Researcher: What does the starting design look like on its target? It is a nanobody against SdhE, an FAD assembly factor from Rhodobacterales.

Target sequence: MTETHEARLGRLKTRSMWRGIREMDLILRDFSTRELTALTPDDLDLYESLLAENDHDFLAWITGTAEPPARLAPLVARIRERAVGLTRPD

Starting nanobody: EVQLVESGGRLVRTGGSLRLSCAASGSTSSINVMGWFRQAPGKEREVVALIDVREGYTWHADFVKGRFTISRDNAKNTVYLQMNSLKPEDTAVYYCAALDLAILRDYWGQGTQVTVSS

Structure prediction before any mutation:
Amino acid sequence: MTETHEARLGRLKTRSMWRGIREMDLILRDFSTRELTALTPDDLDLYESLLAENDHDFLAWITGTAEPPARLAPLVARIRERAVGLTRPD
Amino acid sequence: EVQLVESGGRLVRTGGSLRLSCAASGSTSSINVMGWFRQAPGKEREVVALIDVREGYTWHADFVKGRFTISRDNAKNTVYLQMNSLKPEDTAVYYCAALDLAILRDYWGQGTQVTVSS
Repeated sequence: MTETHEARLGRLKTRSMWRGIREMDLILRDFSTRELTALTPDDLDLYESLLAENDHDFLAWITGTAEPPARLAPLVARIRERAVGLTRPD
Repeated sequence: EVQLVESGGRLVRTGGSLRLSCAASGSTSSINVMGWFRQAPGKEREVVALIDVREGYTWHADFVKGRFTISRDNAKNTVYLQMNSLKPEDTAVYYCAALDLAILRDYWGQGTQVTVSS
């Protein structure tokens, strides 16, 4: 049975709201609220795969303390740009 | 202020089933997401399942997919975790949690112990 696009967005947004790591939760709550519906289908596939990554690895990538796999790097960069706006506007 | 009270944790045998309940009270109209977390001794707390209480969308961790199901009742103040095919590795204190996105505040219950014996 194929999940609808709307249901998929709802499930991914729900996952993005709460992973249990406060810094990551702040970043992903903002990103998923503002950007998720505008992602292309290909970018949404990448986002879903990124959400499946180890929490500590994902946090390290979106905070800039480690480099992501090359496949995920453009999306991680987009998320990190959003995070800079949350913590330091300039 | 929101209060969360978990119930239903007990000792069950491997392969058994258990249903956890979480009753929310207080200023619950602004809660956006509720969920279940668990923590085994000596391990980090981990998210088990989440539900968007307004739209009803759910998410389940891969390690429980097909075995656990989060749901809520028609009253909208109680969420459940139906736990089937239980394994010893599911042994943990299970916490109910709720998120108010408007004020960026999370609330936590006291936890309920689930023990799965071999």

Modeller: All structures and binding effects here are inferred by computation, not observed. Numbering runs sequentially along each chain. The target's Trp18, in a loop, is surrounded by the binder's Val33 in CDR1, Leu50 in CDR2, Ala97, Leu99 and Asp106 in CDR3, and framework Phe37 and Trp108. CDR2 also lies along the preceding target helix, while CDR3 reaches target Met17 and Arg29. This design is our first baseline.

Researcher: Does Tyr57→Glu in the binder bring about stronger binding?

Modeller: No, predicted binding weakens greatly. The CDR2 tyrosine rests against target Ala7 and Gly10, small residues that leave room for a flat ring on the helix. A charged glutamate probably covers that patch poorly, though the variant cannot be placed reliably.

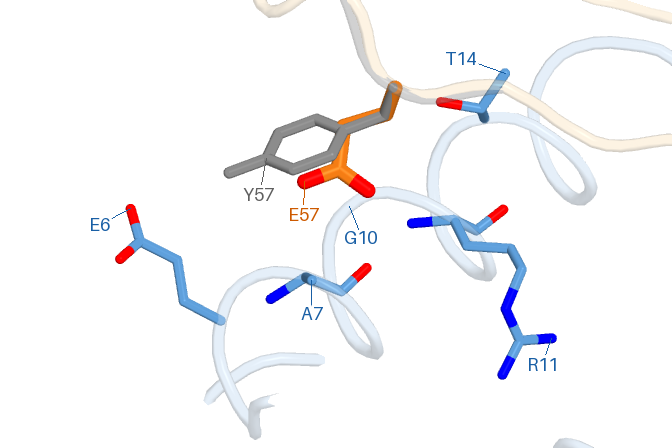
Tyr57→Glu is overlaid on the baseline pose near target Ala7 and Gly10, with the old side chain gray, the new one orange and target residues blue. Only one of the repeated predictions is pictured each time, with dashes for its possible hydrogen bonds; the discussion ignores those that don't recur across predictions.

Researcher: Does Val33→Leu + Ile51→Leu + Trp59→Glu + Asp106→Glu improve or worsen binding?

Modeller: Neither; it looks neutral in the prediction, so the baseline stays. Glu59 adds a salt bridge to target Arg11, and Glu106 bonds with target Trp18 and Arg29, although it approaches the target's negative Asp25. Meanwhile, position 33 loses target Trp18 and position 51 its faint contact with target Thr14. Gains and losses may cancel.

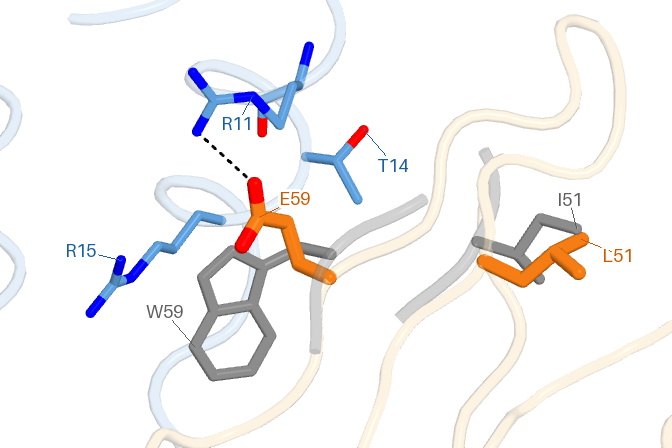
Trp59→Glu and Ile51→Leu are shown with target Arg11, Thr14 and Arg15.

Researcher: Is Tyr57→Asn + Ala98→Leu worth pursuing?

Modeller: No, it is predicted to bind far worse, and no dependable pose emerges. The ring over target Ala7 and Gly10 is gone again, while CDR3's Ala98, which only grazes target Trp18, becomes bulkier. Losing the tyrosine would fit the first round, but either substitution could contribute.

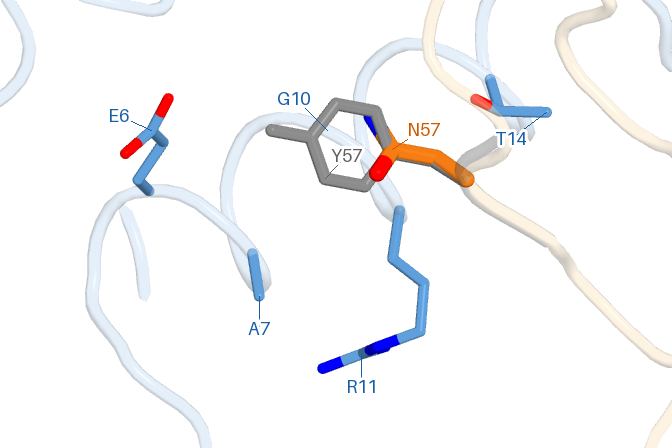
Tyr57→Asn is overlaid on the baseline pose near target Ala7 and Gly10.

Researcher: After Gly35→Val + Ile51→Val + Asp52→Pro + Ala98→Thr, does the binder attach better?

Modeller: No, it is expected to attach much less well. The original residues only brush target Thr14 or Trp18, and the variant has no trustworthy placement, so contacts explain little. Proline might distort CDR2, or branched side chains might crowd the target's tryptophan.

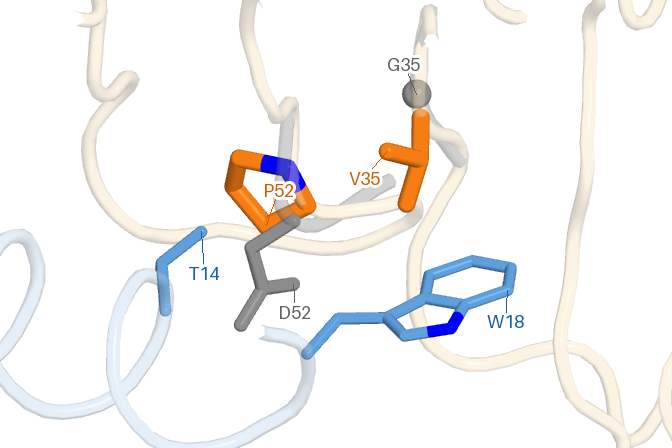
Gly35→Val and Asp52→Pro are overlaid on the baseline pose beside target Thr14 and Trp18.

Researcher: Does Asp106→Glu alone give stronger binding than the baseline?

Modeller: Yes, stronger binding is predicted, and this becomes the baseline. Aspartate simply lies against target Trp18. Glutamate, one carbon longer, keeps that contact, hydrogen-bonds to the tryptophan and forms a salt bridge with target Arg29. The extra reach apparently outweighs repulsion from target Asp25. Its companions in the second round seem to have masked this benefit.

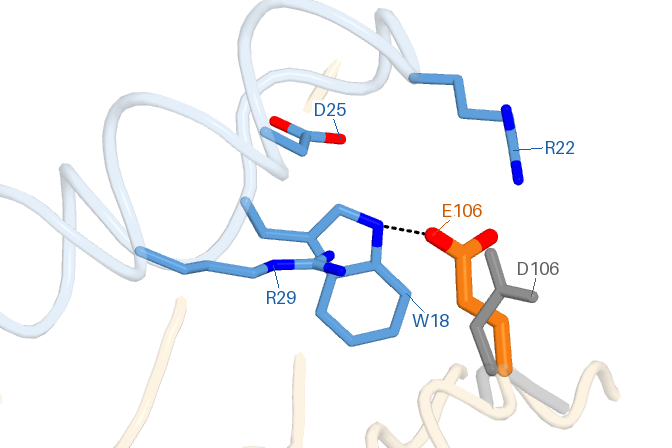
Asp106→Glu is shown with target Trp18, Asp25 and Arg29.

Researcher: Can you tell me whether Leu104→Phe + Glu106→Asp improves or worsens binding?

Modeller: It worsens predicted binding. Shortening residue 106 gives up the hydrogen bond and salt bridge, a likely cause. Phe104 offers no lasting contact in return, whereas leucine at least skims target Leu26 and Arg29.

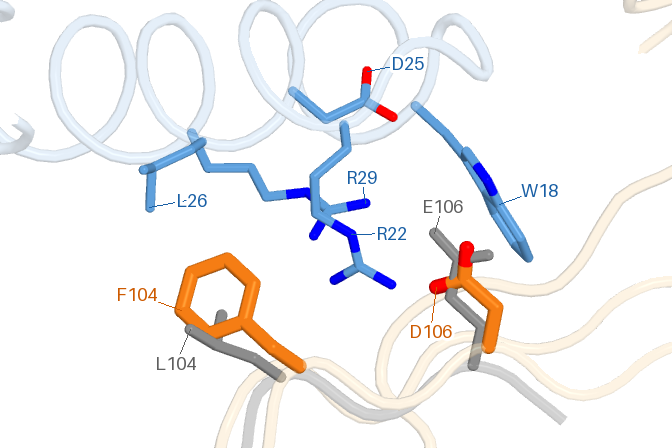
Glu106→Asp and Leu104→Phe are shown with target Trp18, Leu26 and Arg29.

Researcher: Is the Trp59→Asp variant worth pursuing?

Modeller: Not for binding, which is computed to be about unchanged. Both side chains lie against target Arg11 and Arg15, and aspartate adds a salt bridge to the latter. Charge pairing may just compensate for the lost ring surface. The baseline keeps Trp59.

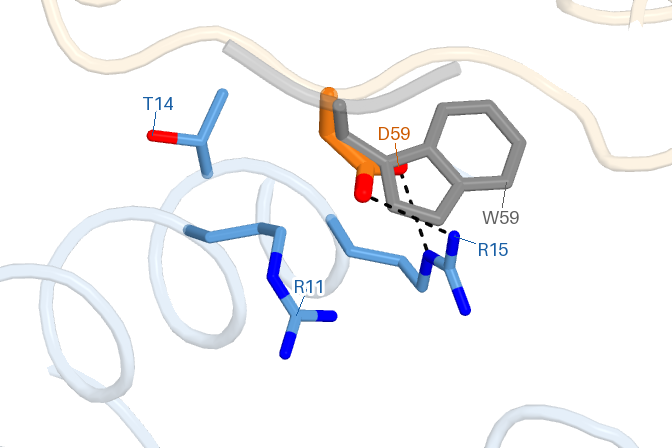
Trp59→Asp is shown with target Arg11, Thr14 and Arg15.

Researcher: With Met34→Val + Leu104→Met, does the binder attach better than before?

Modeller: Yes, it attaches better in the prediction, and both substitutions carry forward. Met104 settles against target Leu26 and Arg29, which leucine hardly reaches, plausibly because methionine is longer and more flexible. Elsewhere, binder Leu50 gains target Arg15, while binder Trp108 leaves target Trp18. Position 34 in CDR1 has no persistent contact either way, but an indirect contribution remains possible.

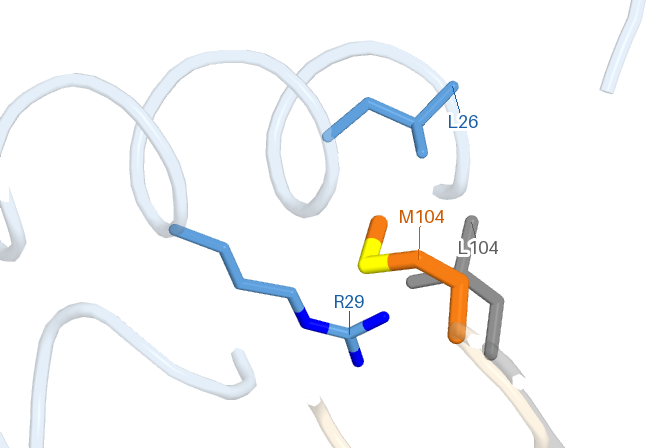
Leu104→Met is shown with target Leu26 and Arg29.

Researcher: Does Leu50→Tyr + Ile51→Gln strengthen binding?

Modeller: No, modelled binding weakens. Tyr50 keeps target Thr14 and Trp18 but loses Arg15, and position 51 loses its light touch on that threonine. The binder shifts, making some new contacts but pulling its Tyr57 off target Ala7 and Gly10 and its Val33 off target Met17. Tyrosine may be too large for the leucine's space.

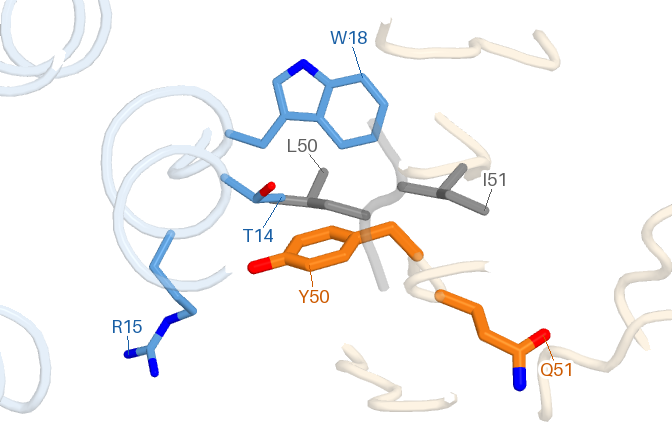
Leu50→Tyr and Ile51→Gln are shown with target Thr14, Arg15 and Trp18.

Researcher: Does Asp52→Phe + Ala97→Val + Leu99→Asp + Leu101→Phe help or harm binding?

Modeller: It harms predicted binding severely, leaving no credible pose. In the baseline, Ala97, Leu99 and Leu101 together cover target Met17, Trp18 and Arg29, while Asp52 is marginal. Putting a charge and extra bulk into that nonpolar CDR3 patch could disrupt it, but the effects cannot be separated.

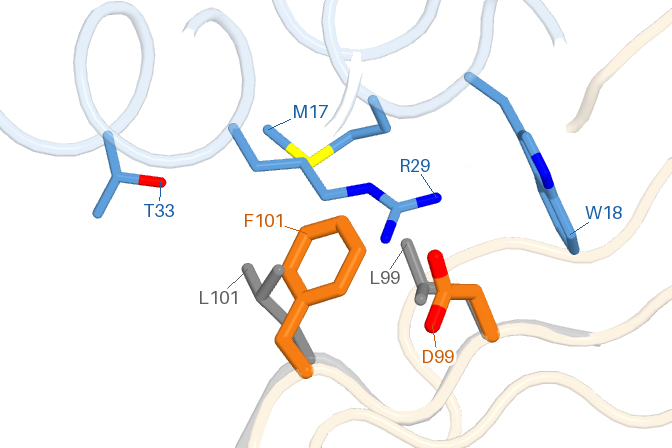
Leu101→Phe and Leu99→Asp are overlaid on the baseline pose near target Met17, Trp18 and Arg29.

Researcher: Is Val53→Ser + Leu99→Lys + Met104→Leu + Glu106→Asp worth taking further?

Modeller: No, it is expected to bind far worse. Lys99 forms a salt bridge with target Asp25, but abandons target Met17. Binder positions 99, 104 and 106 all lose target Arg29, and Asp106 scarcely reaches target Trp18. Position 53 stays off the interface. The new charge pair seems a poor exchange for these losses.

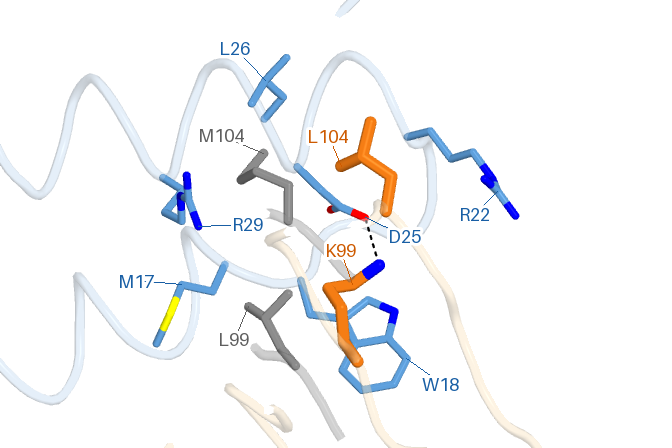
Leu99→Lys and Met104→Leu are shown with target Met17, Asp25, Leu26 and Arg29.

Researcher: After Leu99→Ala + Met104→Asn, does the binder hold on better?

Modeller: No, it is predicted to hold less well. Ala99 keeps target Trp18 but loses Met17 and Arg29, and Asn104 keeps only target Leu26. Longer nonpolar side chains probably suit the target's methionine and the carbon stem of its arginine better.

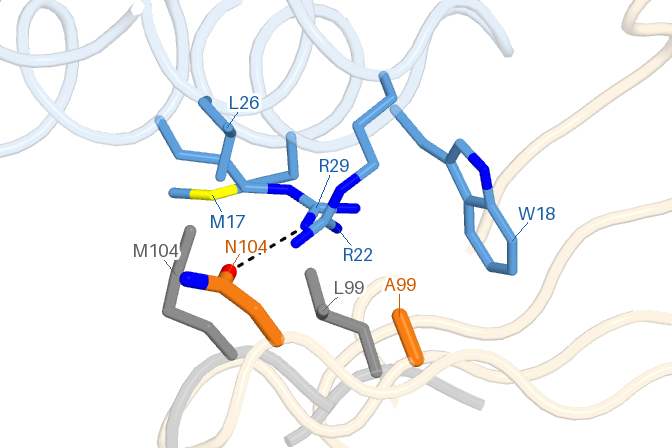
Met104→Asn and Leu99→Ala are shown with target Met17, Trp18, Leu26 and Arg29.

Researcher: Does Leu99→Lys + Glu106→Asp bring about stronger binding?

Modeller: No, computed binding weakens. Lys99 again pairs with target Asp25, but the leucine's contacts with target Met17 and Arg29 vanish, as do the glutamate's bonds, and binder Met104 slips off that arginine. New hydrogen bonds, from binder Tyr57 to target Glu6 and from the binder's Leu101 backbone to target Arg29, apparently cannot compensate. The drop is smaller than with Val53→Ser + Met104→Leu included, consistent with methionine helping.

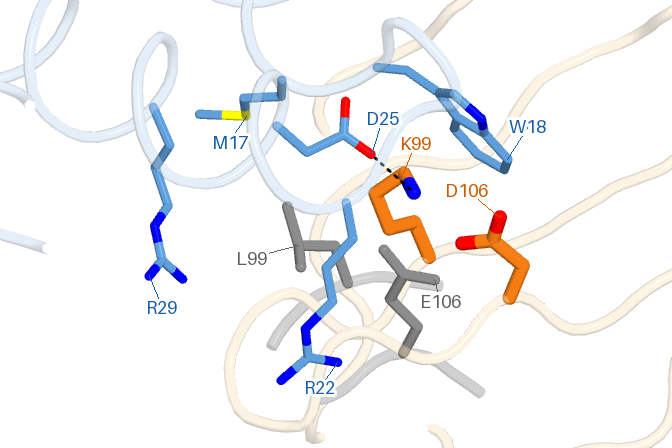
Leu99→Lys and Glu106→Asp are shown with target Trp18, Asp25 and Arg29.

Researcher: Does Thr28→Ile + Asn32→Asp + Gly35→Ala + Arg54→Lys improve or worsen binding?

Modeller: It improves predicted binding, and all four join the baseline. Ala35 in CDR1 sets a methyl group against target Trp18, which glycine only grazes. The binder's framework also gains contacts, Phe37 with target Gly20 and Val47 with target Arg19. The other three positions have no stable contact before or after, so filling a small gap is a plausible explanation, although no round isolates the alanine.

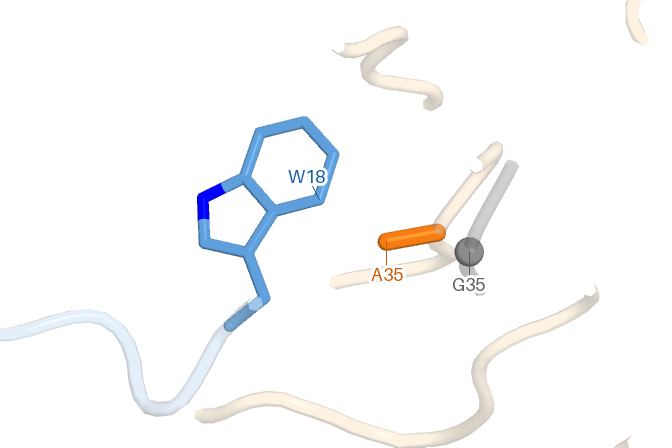
Gly35→Ala is shown with target Trp18.

Researcher: Is Arg105→Tyr worth pursuing?

Modeller: Not for binding; the prediction is about the same, so Arg105 stays. Although its CDR3 neighbours engage the target, neither side chain at this position does so consistently.

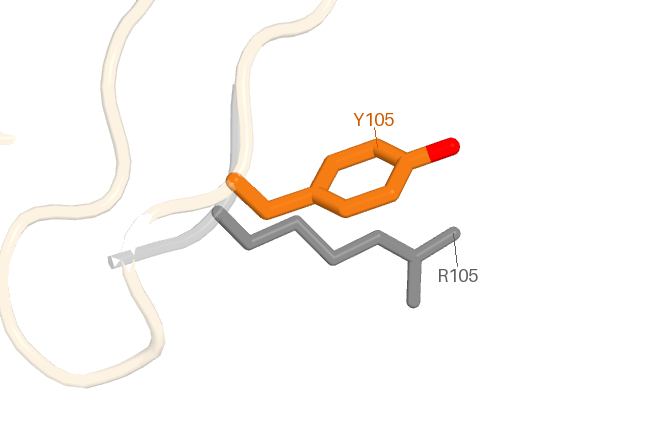
Arg105→Tyr is shown with no target residue close enough to draw.

Researcher: After Asp52→Gly + Leu101→Phe + Met104→Glu + Glu106→Asp, does the binder attach better?

Modeller: No, it is predicted to attach much less well, and its placement is uncertain. Three binder residues around target Arg29 change together, and glycine may loosen CDR2. Shortening Glu106 fits earlier losses, but no single substitution can be blamed.

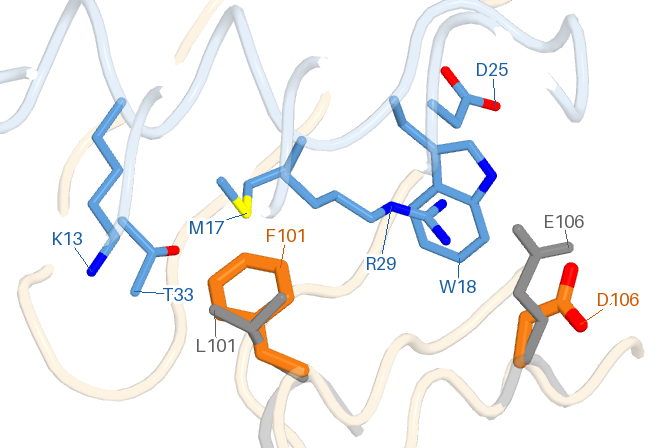
Leu101→Phe and Glu106→Asp are overlaid on the baseline pose near target Met17, Trp18 and Arg29.

Researcher: Which design comes out best overall?

Modeller: The one carrying Thr28→Ile + Asn32→Asp + Met34→Val + Gly35→Ala + Arg54→Lys + Leu104→Met + Asp106→Glu. It is predicted to bind far better than the start, with moderate confidence in its interface.

Final sequence: EVQLVESGGRLVRTGGSLRLSCAASGSISSIDVVAWFRQAPGKEREVVALIDVKEGYTWHADFVKGRFTISRDNAKNTVYLQMNSLKPEDTAVYYCAALDLAIMREYWGQGTQVTVSS

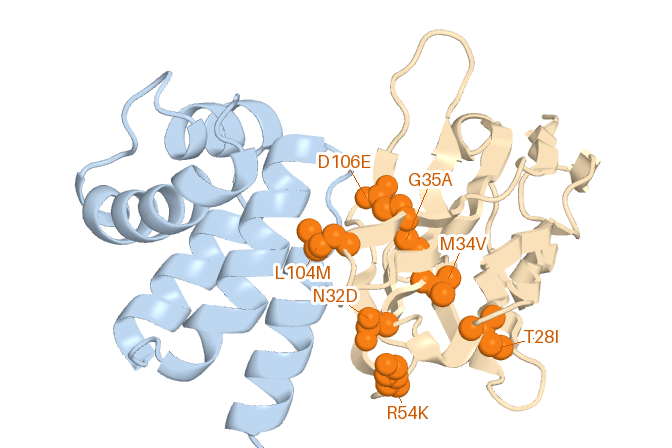
The whole final complex shows the target in pale blue, the binder in pale orange and side chains that differ from the start as orange spheres.

Researcher: What does this target want from a binder?

Modeller: The predictions favor a snug nonpolar pocket for target Trp18, built from binder Val33, Phe37, Leu50 and Leu99, with small alanines at 35 and 97. Around target Met17, Leu26 and Arg29, they favor the binder's leucines at 99 and 101 and a flexible methionine at 104. The clearest individual evidence supports glutamate at 106, long enough to bond with both target Trp18 and Arg29, and keeping the tyrosine ring at 57 over target Ala7 and Gly10. Binder position 59 accepts tryptophan or aspartate, and 105 arginine or tyrosine.

They argue against smaller polar or acidic residues at binder position 57 and aspartate at 106. Less certainly, because these changes come in groups, they disfavor charged or tiny residues at 99 and extra bulk at 35, 50, 97, 98 or 101. A new salt bridge looks most useful when it preserves the packing already there.